The target was the SMC-Scp complex subunit ScpB from Archaea, and the binder was a 77-residue minibinder.

Target sequence: MIMNPRLMVEAVLYASNKPLSIRDISGVLSLPVSDVSKEMKKLIREYGDREISMTIVKIGKRYRMQLKEEYLDIVNAVSEPELTGLELSVMGFIASHPSCRKGDLREKFGEKYHLPLETLKAKKLVHGSKYRNTEILTTGKRFFDYFGIDRSRFGNMVKDVLEDHAGDKIND

Starting binder sequence: MSEEEEEEEEEEEEELKELIAIAVFGVAERKARHPGQDREAVEKLYLENAENAKEENPRLYEVLEKLREKLLDELFD

Predicted complex (target, then binder):
């Protein structure tokens, strides 16, 4: 079966959870960089010429398919993207550490924490409150609705299991 | 127990808490996005994630197995 390269590029953009460069896509599809670049330009023009709810944006040298801004609100209640692995890591760190500060995230994750934290705040999974020259991060008001787990009950479950595990090590 | 061994255990425990949270919230998110999944289907996903950890982090695997029923009770009760 001969696949249309423009549709292959489109499929990769649709499936990706991050912006991709022409080189990234070239590697995934095993197509020359020049072919991917050519097909990307065609795809962007096609999306601009059609009345469609999605768009392809360029962020630096990378490309991402996303909903047009005017449609974000009408789908919010029923279609939320899954959190990325890094977003889950940041969420897990905040949920596991009482009185987590932005500095703690920077120390653990480096500068990569910024976009994940913005996502978690936008979804109301994390709440930030200012305290002097720092920001204290806690689980937000949608945390329980999103995960179905109360933060304090989660903490207690983990604490209990870890205490039982440590108890197994005490007898020496 | 030496102070060095005690500090290493505290660091390992904190890292373990983070890894547990990631594994648990990944499963919880999957259930929330697929509300028709029953307990057996969610348990299968949890076991697959725990098995993936077994080779690289056997301590995480052991703790996840001790957590399994408690977590499923929370998610489905």
């Amino acid at each position: 079966m001969i696949m249309n390269p423009r549709l292959m590029v489109e499929a990769v953009l649709y499936a990706s959870n991050k912006p991709l460069s022409i080189r990234d896509i070239s590697g995934v599809l095993s197509l020359p960089v020049s072919d991917v670049s050519k097909e990307m330009k065609k795809l962007i023009r096609e999306y601009g010429d059609r009345e469609i709810s999605m768009t392809i944006v360029k962020i630096g040298k990378r490309y991402r398919m996303q909903l047009k801004e005017e449609y974000l609100d009408i789908v919010n209640a029923v279609s939320e993207p899954e959190l990325t692995g890094l977003e889950l890591s940041v969420m897990g760190f905040i949920a596991s550490h009482p009185s987590c500060r932005k500095g703690d995230l920077r120390e653990k994750f480096g500068e990569k924490y910024h976009l994940p934290l913005e996502t978690l705040k936008a979804k109301k999974l994390v709440h930030g409150s200012k305290y002097r020259n720092t920001e204290i991060l806690t689980t937000g008001k949608r945390f329980f609705d999103y995960f179905g787990i109360d933060r304090s009950r989660f903490g207690n479950m983990v604490k209990d299991v870890l205490e039982d595990h440590a108890g197994d090590k005490i007898n020496d | 127990m030496s102070e060095e061994e005690e500090e290493e255990e505290e660091e390992e425990e904190e890292e373990l808490k983070e890894l547990i949270a990631i594994a648990v919230f990944g499963v919880a998110e999957r259930k929330a996005r697929h509300p028709g999944q029953d307990r057996e289907a969610v348990e299968k996903l949890y076991l697959e994630n725990a098995e993936n950890a077994k080779e690289e982090n056997p301590r995480l695997y052991e703790v996840l197995e001790k957590l399994r029923e408690k977590l499923l009770d929370e998610l489905f009760d």

Every structure and every outcome described here was computed by a structure prediction model; none was measured in an assay.

The first design carried a single substitution, E29Q, on the binder's first helix. The E29Q variant of the binder was predicted to keep its affinity. In the template, which was the starting design, E29 rested against the target's E82, L83, Y146 and F147, and its side chain hydrogen-bonded to Y146 and to the backbone of L83. Q29 kept all of these contacts; only a contact between the binder's E18 and the target's H97 was lost. Glutamine is close to glutamate in size and still polar, which probably explains the small effect. E29 was retained in the template.

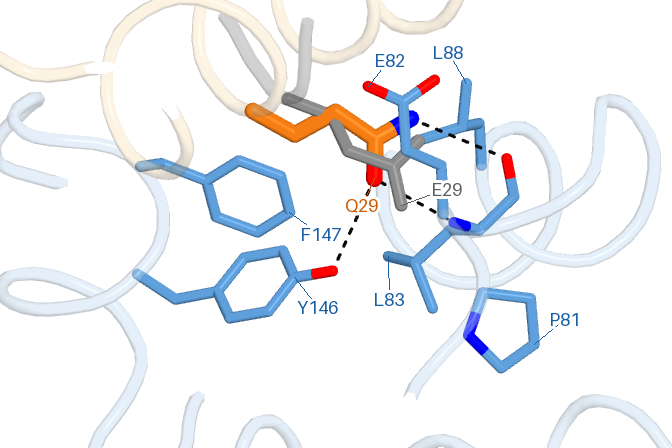
Close-up of E29Q, with the old side chain in gray, the new one in orange and the target's residues, among them E82, L83, Y146 and F147, in blue. In every panel, a dashed line is a polar contact in that particular model; the text follows the consensus of the predictions, so the two can differ.

The next design replaced a charged residue on the third helix, E74M. Bearing this substitution, the binder was predicted to bind the target more strongly. E74 had touched the target's I149 and R153 and formed a salt bridge with R153. M74 gave up the salt bridge but kept both neighbours and added F154 and M157. The likely reason is that a long nonpolar side chain suited this largely hydrophobic patch better than a charge did. E74M was carried forward into the template.

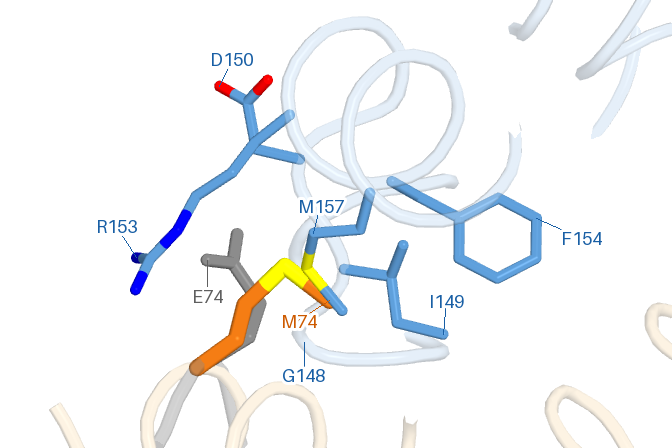
Close-up of E74M, with the old binder laid onto the new pose, near the target's I149, R153, F154 and M157.

Two first-helix substitutions were then combined, K17T and E29Y. Swapped in together, they left the binder a far weaker one by prediction. K17 had lain against the target's L162, whereas the shorter T17 made only marginal contact with L162 and S96. Y29 still covered L83, Y146 and F147 but lost E82 and both hydrogen bonds. A salt bridge between the binder's D77 and the target's R153 also disappeared. The lost hydrogen bonds may have contributed, but the two substitutions could not be separated. The template was unchanged.

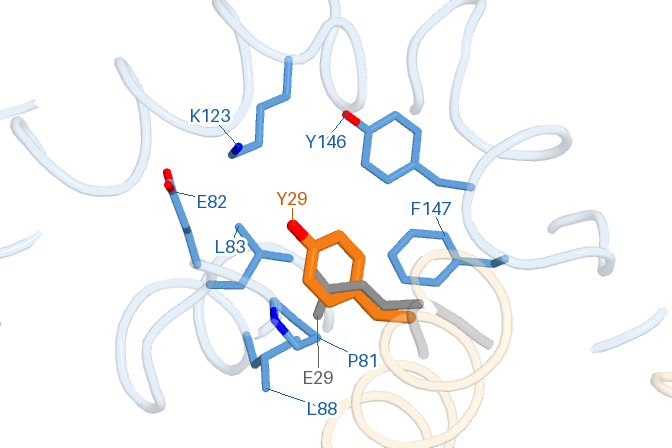
Close-up of E29Y, with the target's L83, Y146 and F147 among the residues drawn.

L47D lay on the second helix, away from the target. With L47D, the binder was predicted to hold the target far less firmly. Neither L47 nor D47 had a steady target contact, so the contacts at this position did not explain the result. Elsewhere, E29 lost its hydrogen bonds to Y146 and the backbone of L83, and R59 lost H165, while L16 gained H165 and I20 gained V161. Placing a charge where a leucine had been may have disturbed the binder itself, though the contacts could not show this. L47 was kept.

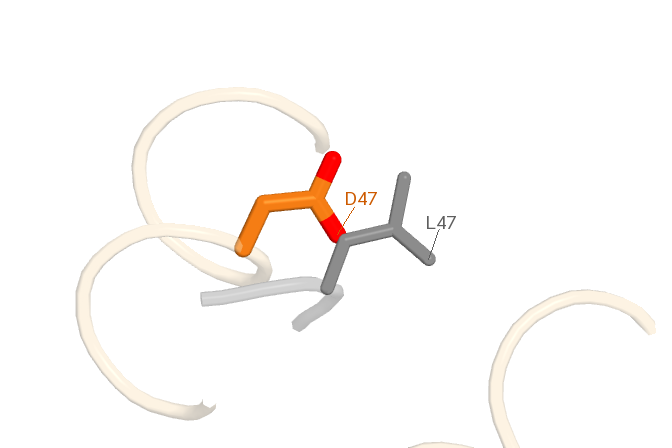
Close-up of L47D, where no target residue is close enough to be drawn.

Three first-helix substitutions followed in one design: E13Q, F25L and R33Y. The triple variant was predicted to lose affinity, by a plain margin, and its pose shifted. Q13 only grazed the target's L162, which E13 had touched more fully. L25 kept M91, F143, F147 and F154 but lost G92, A95 and I149, as might be expected of a smaller side chain. Y33 exchanged the salt bridge of R33 with E82 for contacts with E80, P81 and E82 and a hydrogen bond to the backbone of E80. No single substitution could be held responsible, and none was kept.

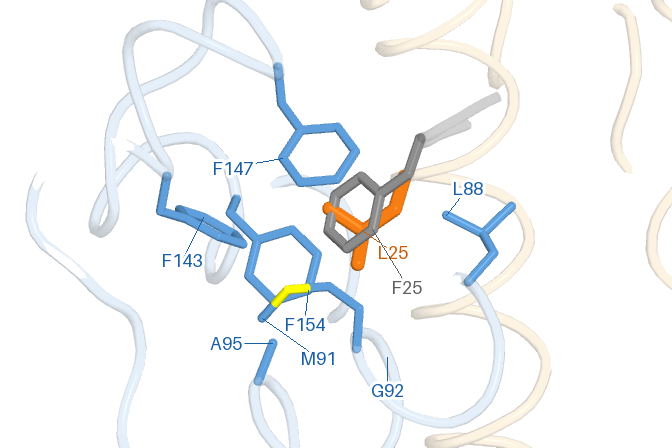
Close-up of F25L, with the target's M91, G92, A95, F143, F147 and F154 among the residues drawn.

The next design paired E29L with H34Y, the latter in the loop after the first helix. Bearing both, the binder was predicted to bind the target far less strongly, and the model settled on no reliable pose, so the new contacts could not be read. In the template, E29 made the hydrogen bonds already described, while H34 only brushed the target's N76. Leucine cannot form side-chain hydrogen bonds, a plausible cause, but H34Y was not tested apart from it. Both residues stayed as they were.

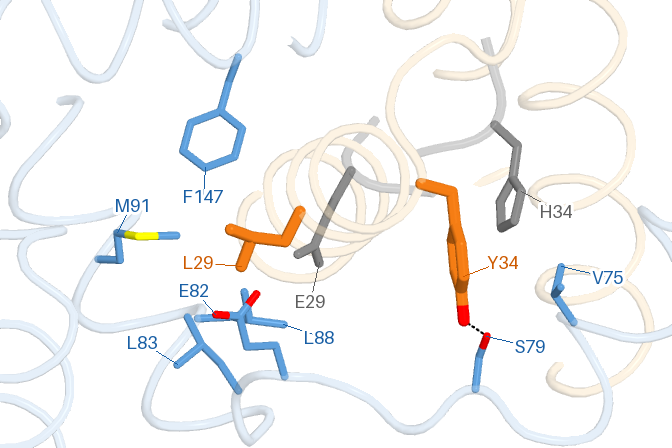
Close-up of E29L and H34Y, with the target's E82, L83 and F147 among the residues drawn.

R33F was tried alone, near the end of the first helix. Swapped into the template, it left the binder far weaker by prediction, again without a dependable pose. R33 had touched the target's E82 and formed a salt bridge with it. Phenylalanine carries no charge and could not replace that bridge, which may account for part of the loss. The template kept R33.

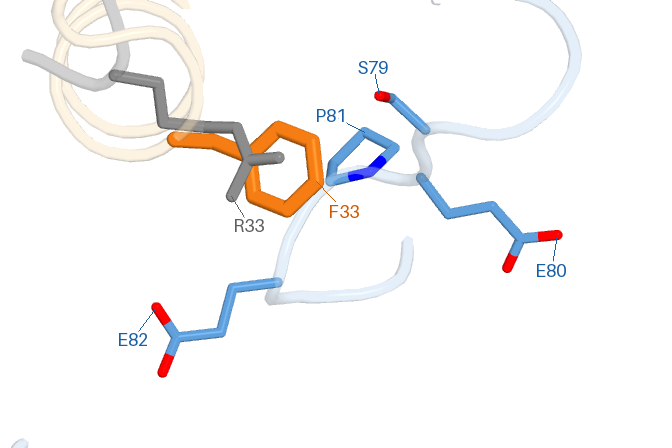
Close-up of R33F, beside the target's E80, P81 and E82.

Another design combined R33Y on the first helix with R59Y and E62H on the third. With these three substitutions, the binder was predicted to hold the target far less firmly, and no trustworthy pose emerged. The template's R33 paired with the target's E82; R59 lay against H165 but close to the like-charged K169; E62 also touched H165. The salt bridge to E82 was again at stake, but the combination hid each substitution's share. None was adopted.

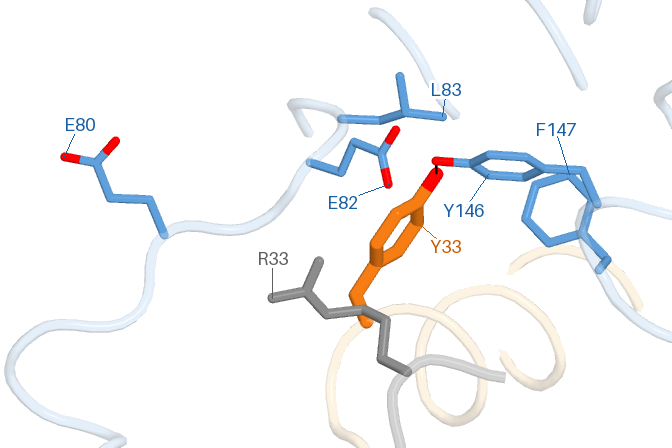
Close-up of R33Y, with the target's E80, E82, L83, Y146 and F147.

A21I, F25L and R33F, all on the first helix, were then introduced together. The triple variant of the binder was predicted to gain affinity. A21 had touched only the target's G92, whereas I21 reached A95, S96, F154 and V158. L25 kept F143, F147 and F154 but gave up M91, G92, A95 and I149. F33 lost the salt bridge but lay against E82 and Y146. R33F alone had been predicted to be far weaker in the same template, so the gain presumably depended on A21I, F25L or both. All three substitutions were carried forward.

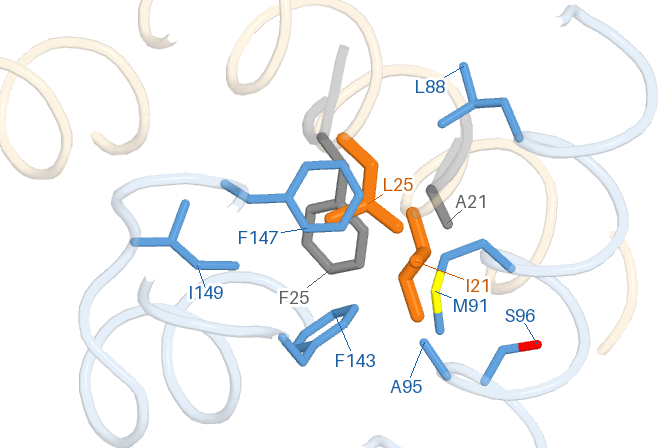
Close-up of F25L and A21I, with the target's A95, S96, F143 and F147 among the residues drawn.

Two substitutions on the third helix came next, R59D and L71F. Bearing them, the binder was predicted to bind the target more strongly. R59 had sat near the target's K169 with the same charge; D59 formed a salt bridge with K169 and touched H165. F71 kept the contact with M157 and added F154. Replacing a like charge with an opposite one probably helped, although L71F could have contributed as much. Both substitutions entered the template.

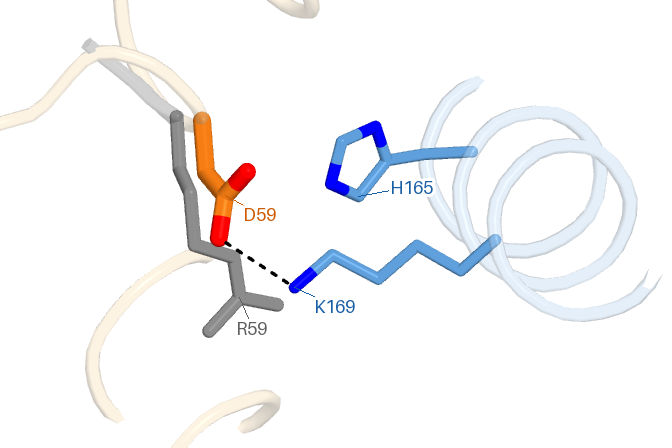
Close-up of R59D, beside the target's H165 and K169.

I20V made a slight change in the middle of the first helix. Swapped into the template, it left the binder predicted to bind just as well as before. I20 had rested on the target's L162, while V20 made only light contact with L162 and V158. Around it, I21 lost F154, but V63 gained L162 and K70 gained M157. Both residues are nonpolar and similar in size, which fits the unchanged prediction. I20 was retained.

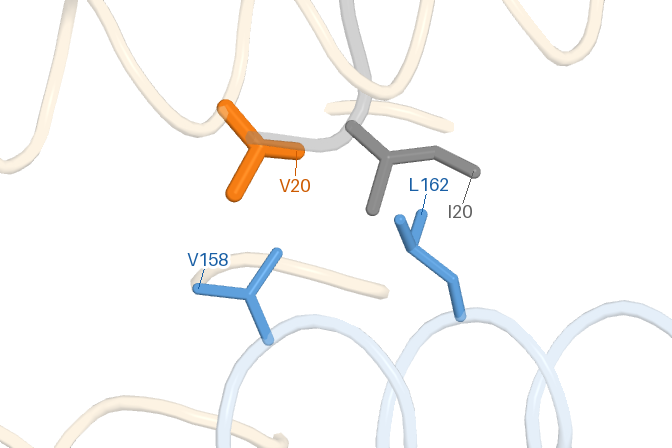
Close-up of I20V, beside the target's V158 and L162.

A28L enlarged a small residue on the first helix. With A28L, the binder was predicted to hold the target far less firmly, even though L28 kept the contact with the target's F147 and added I149. Salt bridges elsewhere were lost, from R30 to E82 and from D59 to K169, as was K66's contact with V161. The bulkier side chain may have been poorly accommodated, but the local contacts alone did not explain so large a drop. A28 stayed.

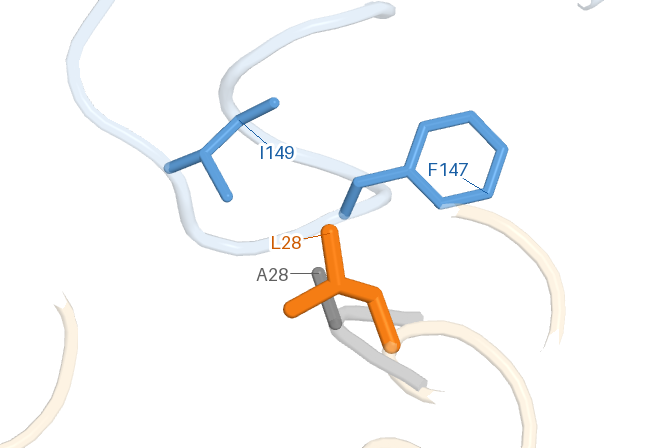
Close-up of A28L, with the old binder laid onto the new pose, near the target's F147 and I149.

E13Y, near the start of the first helix, was paired with N49K on the second. The double variant of the binder was predicted to keep its affinity. E13 had only grazed the target's L162, and Y13 lay more fully against it; position 49 had no steady target contact before or after. D59 also gained a hydrogen bond to H165. One fuller contact at this spot apparently counted for little. Neither substitution was adopted.

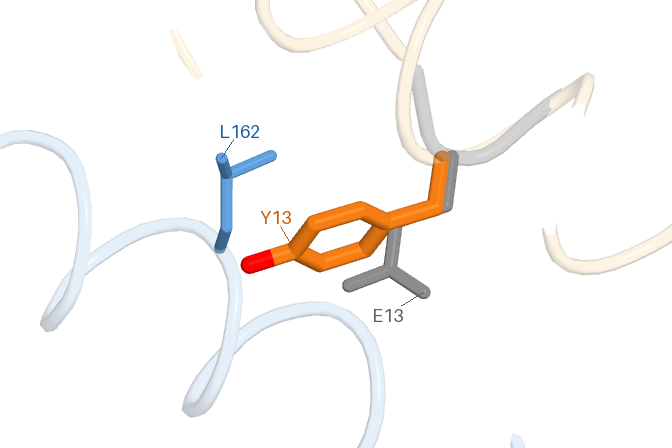
Close-up of E13Y, beside the target's L162.

The following design joined E13R and I21A on the first helix with M74E on the third. Bearing all three, the binder was predicted to bind the target less strongly. R13 rested on the target's L162. A21 gave up A95 and S96, keeping F154 and gaining G92. E74 formed a salt bridge with R153 but lost I149, D150 and F154, and F71 lost both F154 and M157. The reduced nonpolar contact probably mattered, though the three effects could not be divided. The template was unchanged.

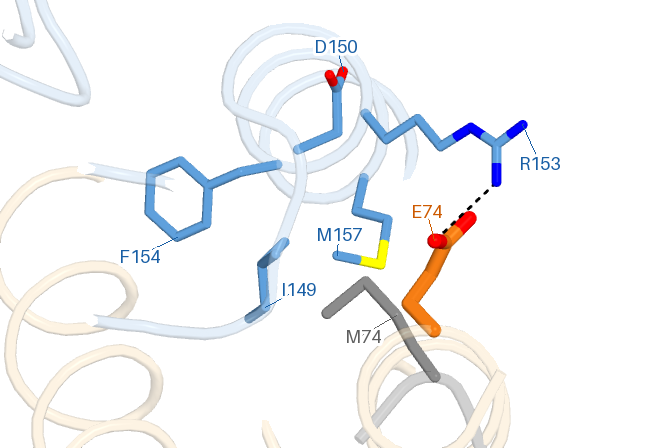
Close-up of M74E, with the target's I149, D150, R153, F154 and M157.

I20R, L25Y and E29D were combined on the first helix. Swapped in together, they left the binder far weaker by prediction, with no reliable pose to compare. In the template, I20 rested on the target's L162, L25 on F143 and F147, and E29 on E82, L83, Y146 and F147 with its two hydrogen bonds. A charged arginine in place of a nonpolar isoleucine is one likely problem, but the design did not isolate it. The template kept all three residues.

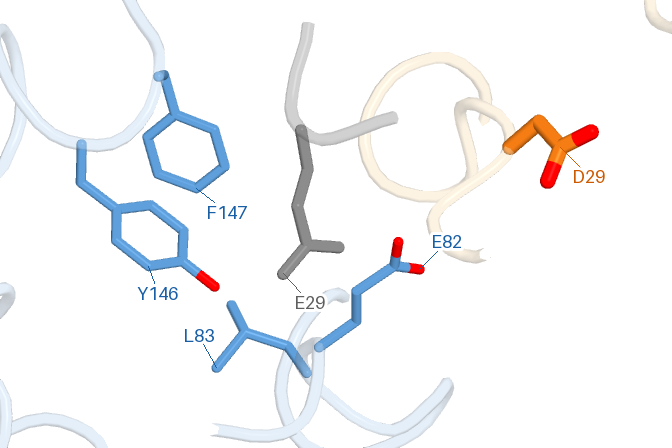
Close-up of E29D, with the variant laid onto the earlier design's pose, near the target's E82, L83, Y146 and F147.

The overall best was therefore the template formed by R59D and L71F on top of E74M, A21I, F25L and R33F. It was predicted to bind far more strongly than the starting design.

Final binder sequence: MSEEEEEEEEEEEEELKELIIIAVLGVAERKAFHPGQDREAVEKLYLENAENAKEENPDLYEVLEKLREKFLDMLFD

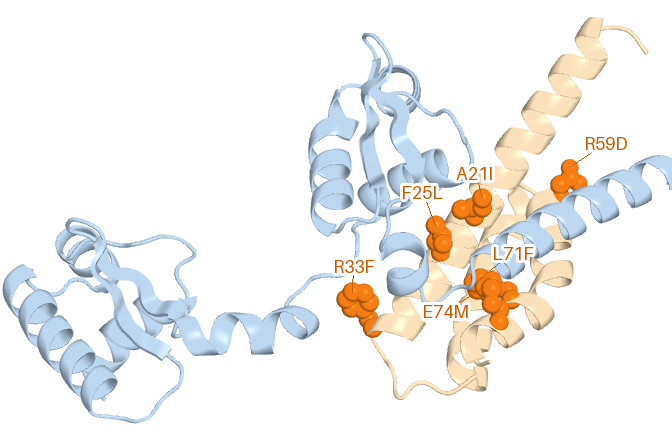
The whole final complex, with the target in pale blue, the binder in pale orange and the side chains that differ from the start shown as orange spheres.

Taken together, the predictions favored a binder that met this target with two helices. On the first, positions 20, 21 and 25 faced nonpolar target residues and called for aliphatic side chains: valine served as well as isoleucine at 20, while the support for isoleucine at 21 and leucine at 25 came only from combinations. Position 28 favored a small alanine. Position 29 favored glutamate or glutamine, which could hydrogen-bond to Y146 and the L83 backbone; tyrosine, leucine and aspartate there all accompanied large predicted losses, though never alone. Phenylalanine at 33 was favorable only alongside A21I and F25L. Position 13 appeared tolerant, at least of tyrosine.

On the third helix, position 74 favored methionine against I149, F154 and M157, the clearest single gain. Aspartate at 59, opposite K169, and phenylalanine at 71, against F154 and M157, were favored as a pair. The predictions advised against placing like charges near K169, enlarging position 28, or putting a charge at position 47, even though that residue never touched the target.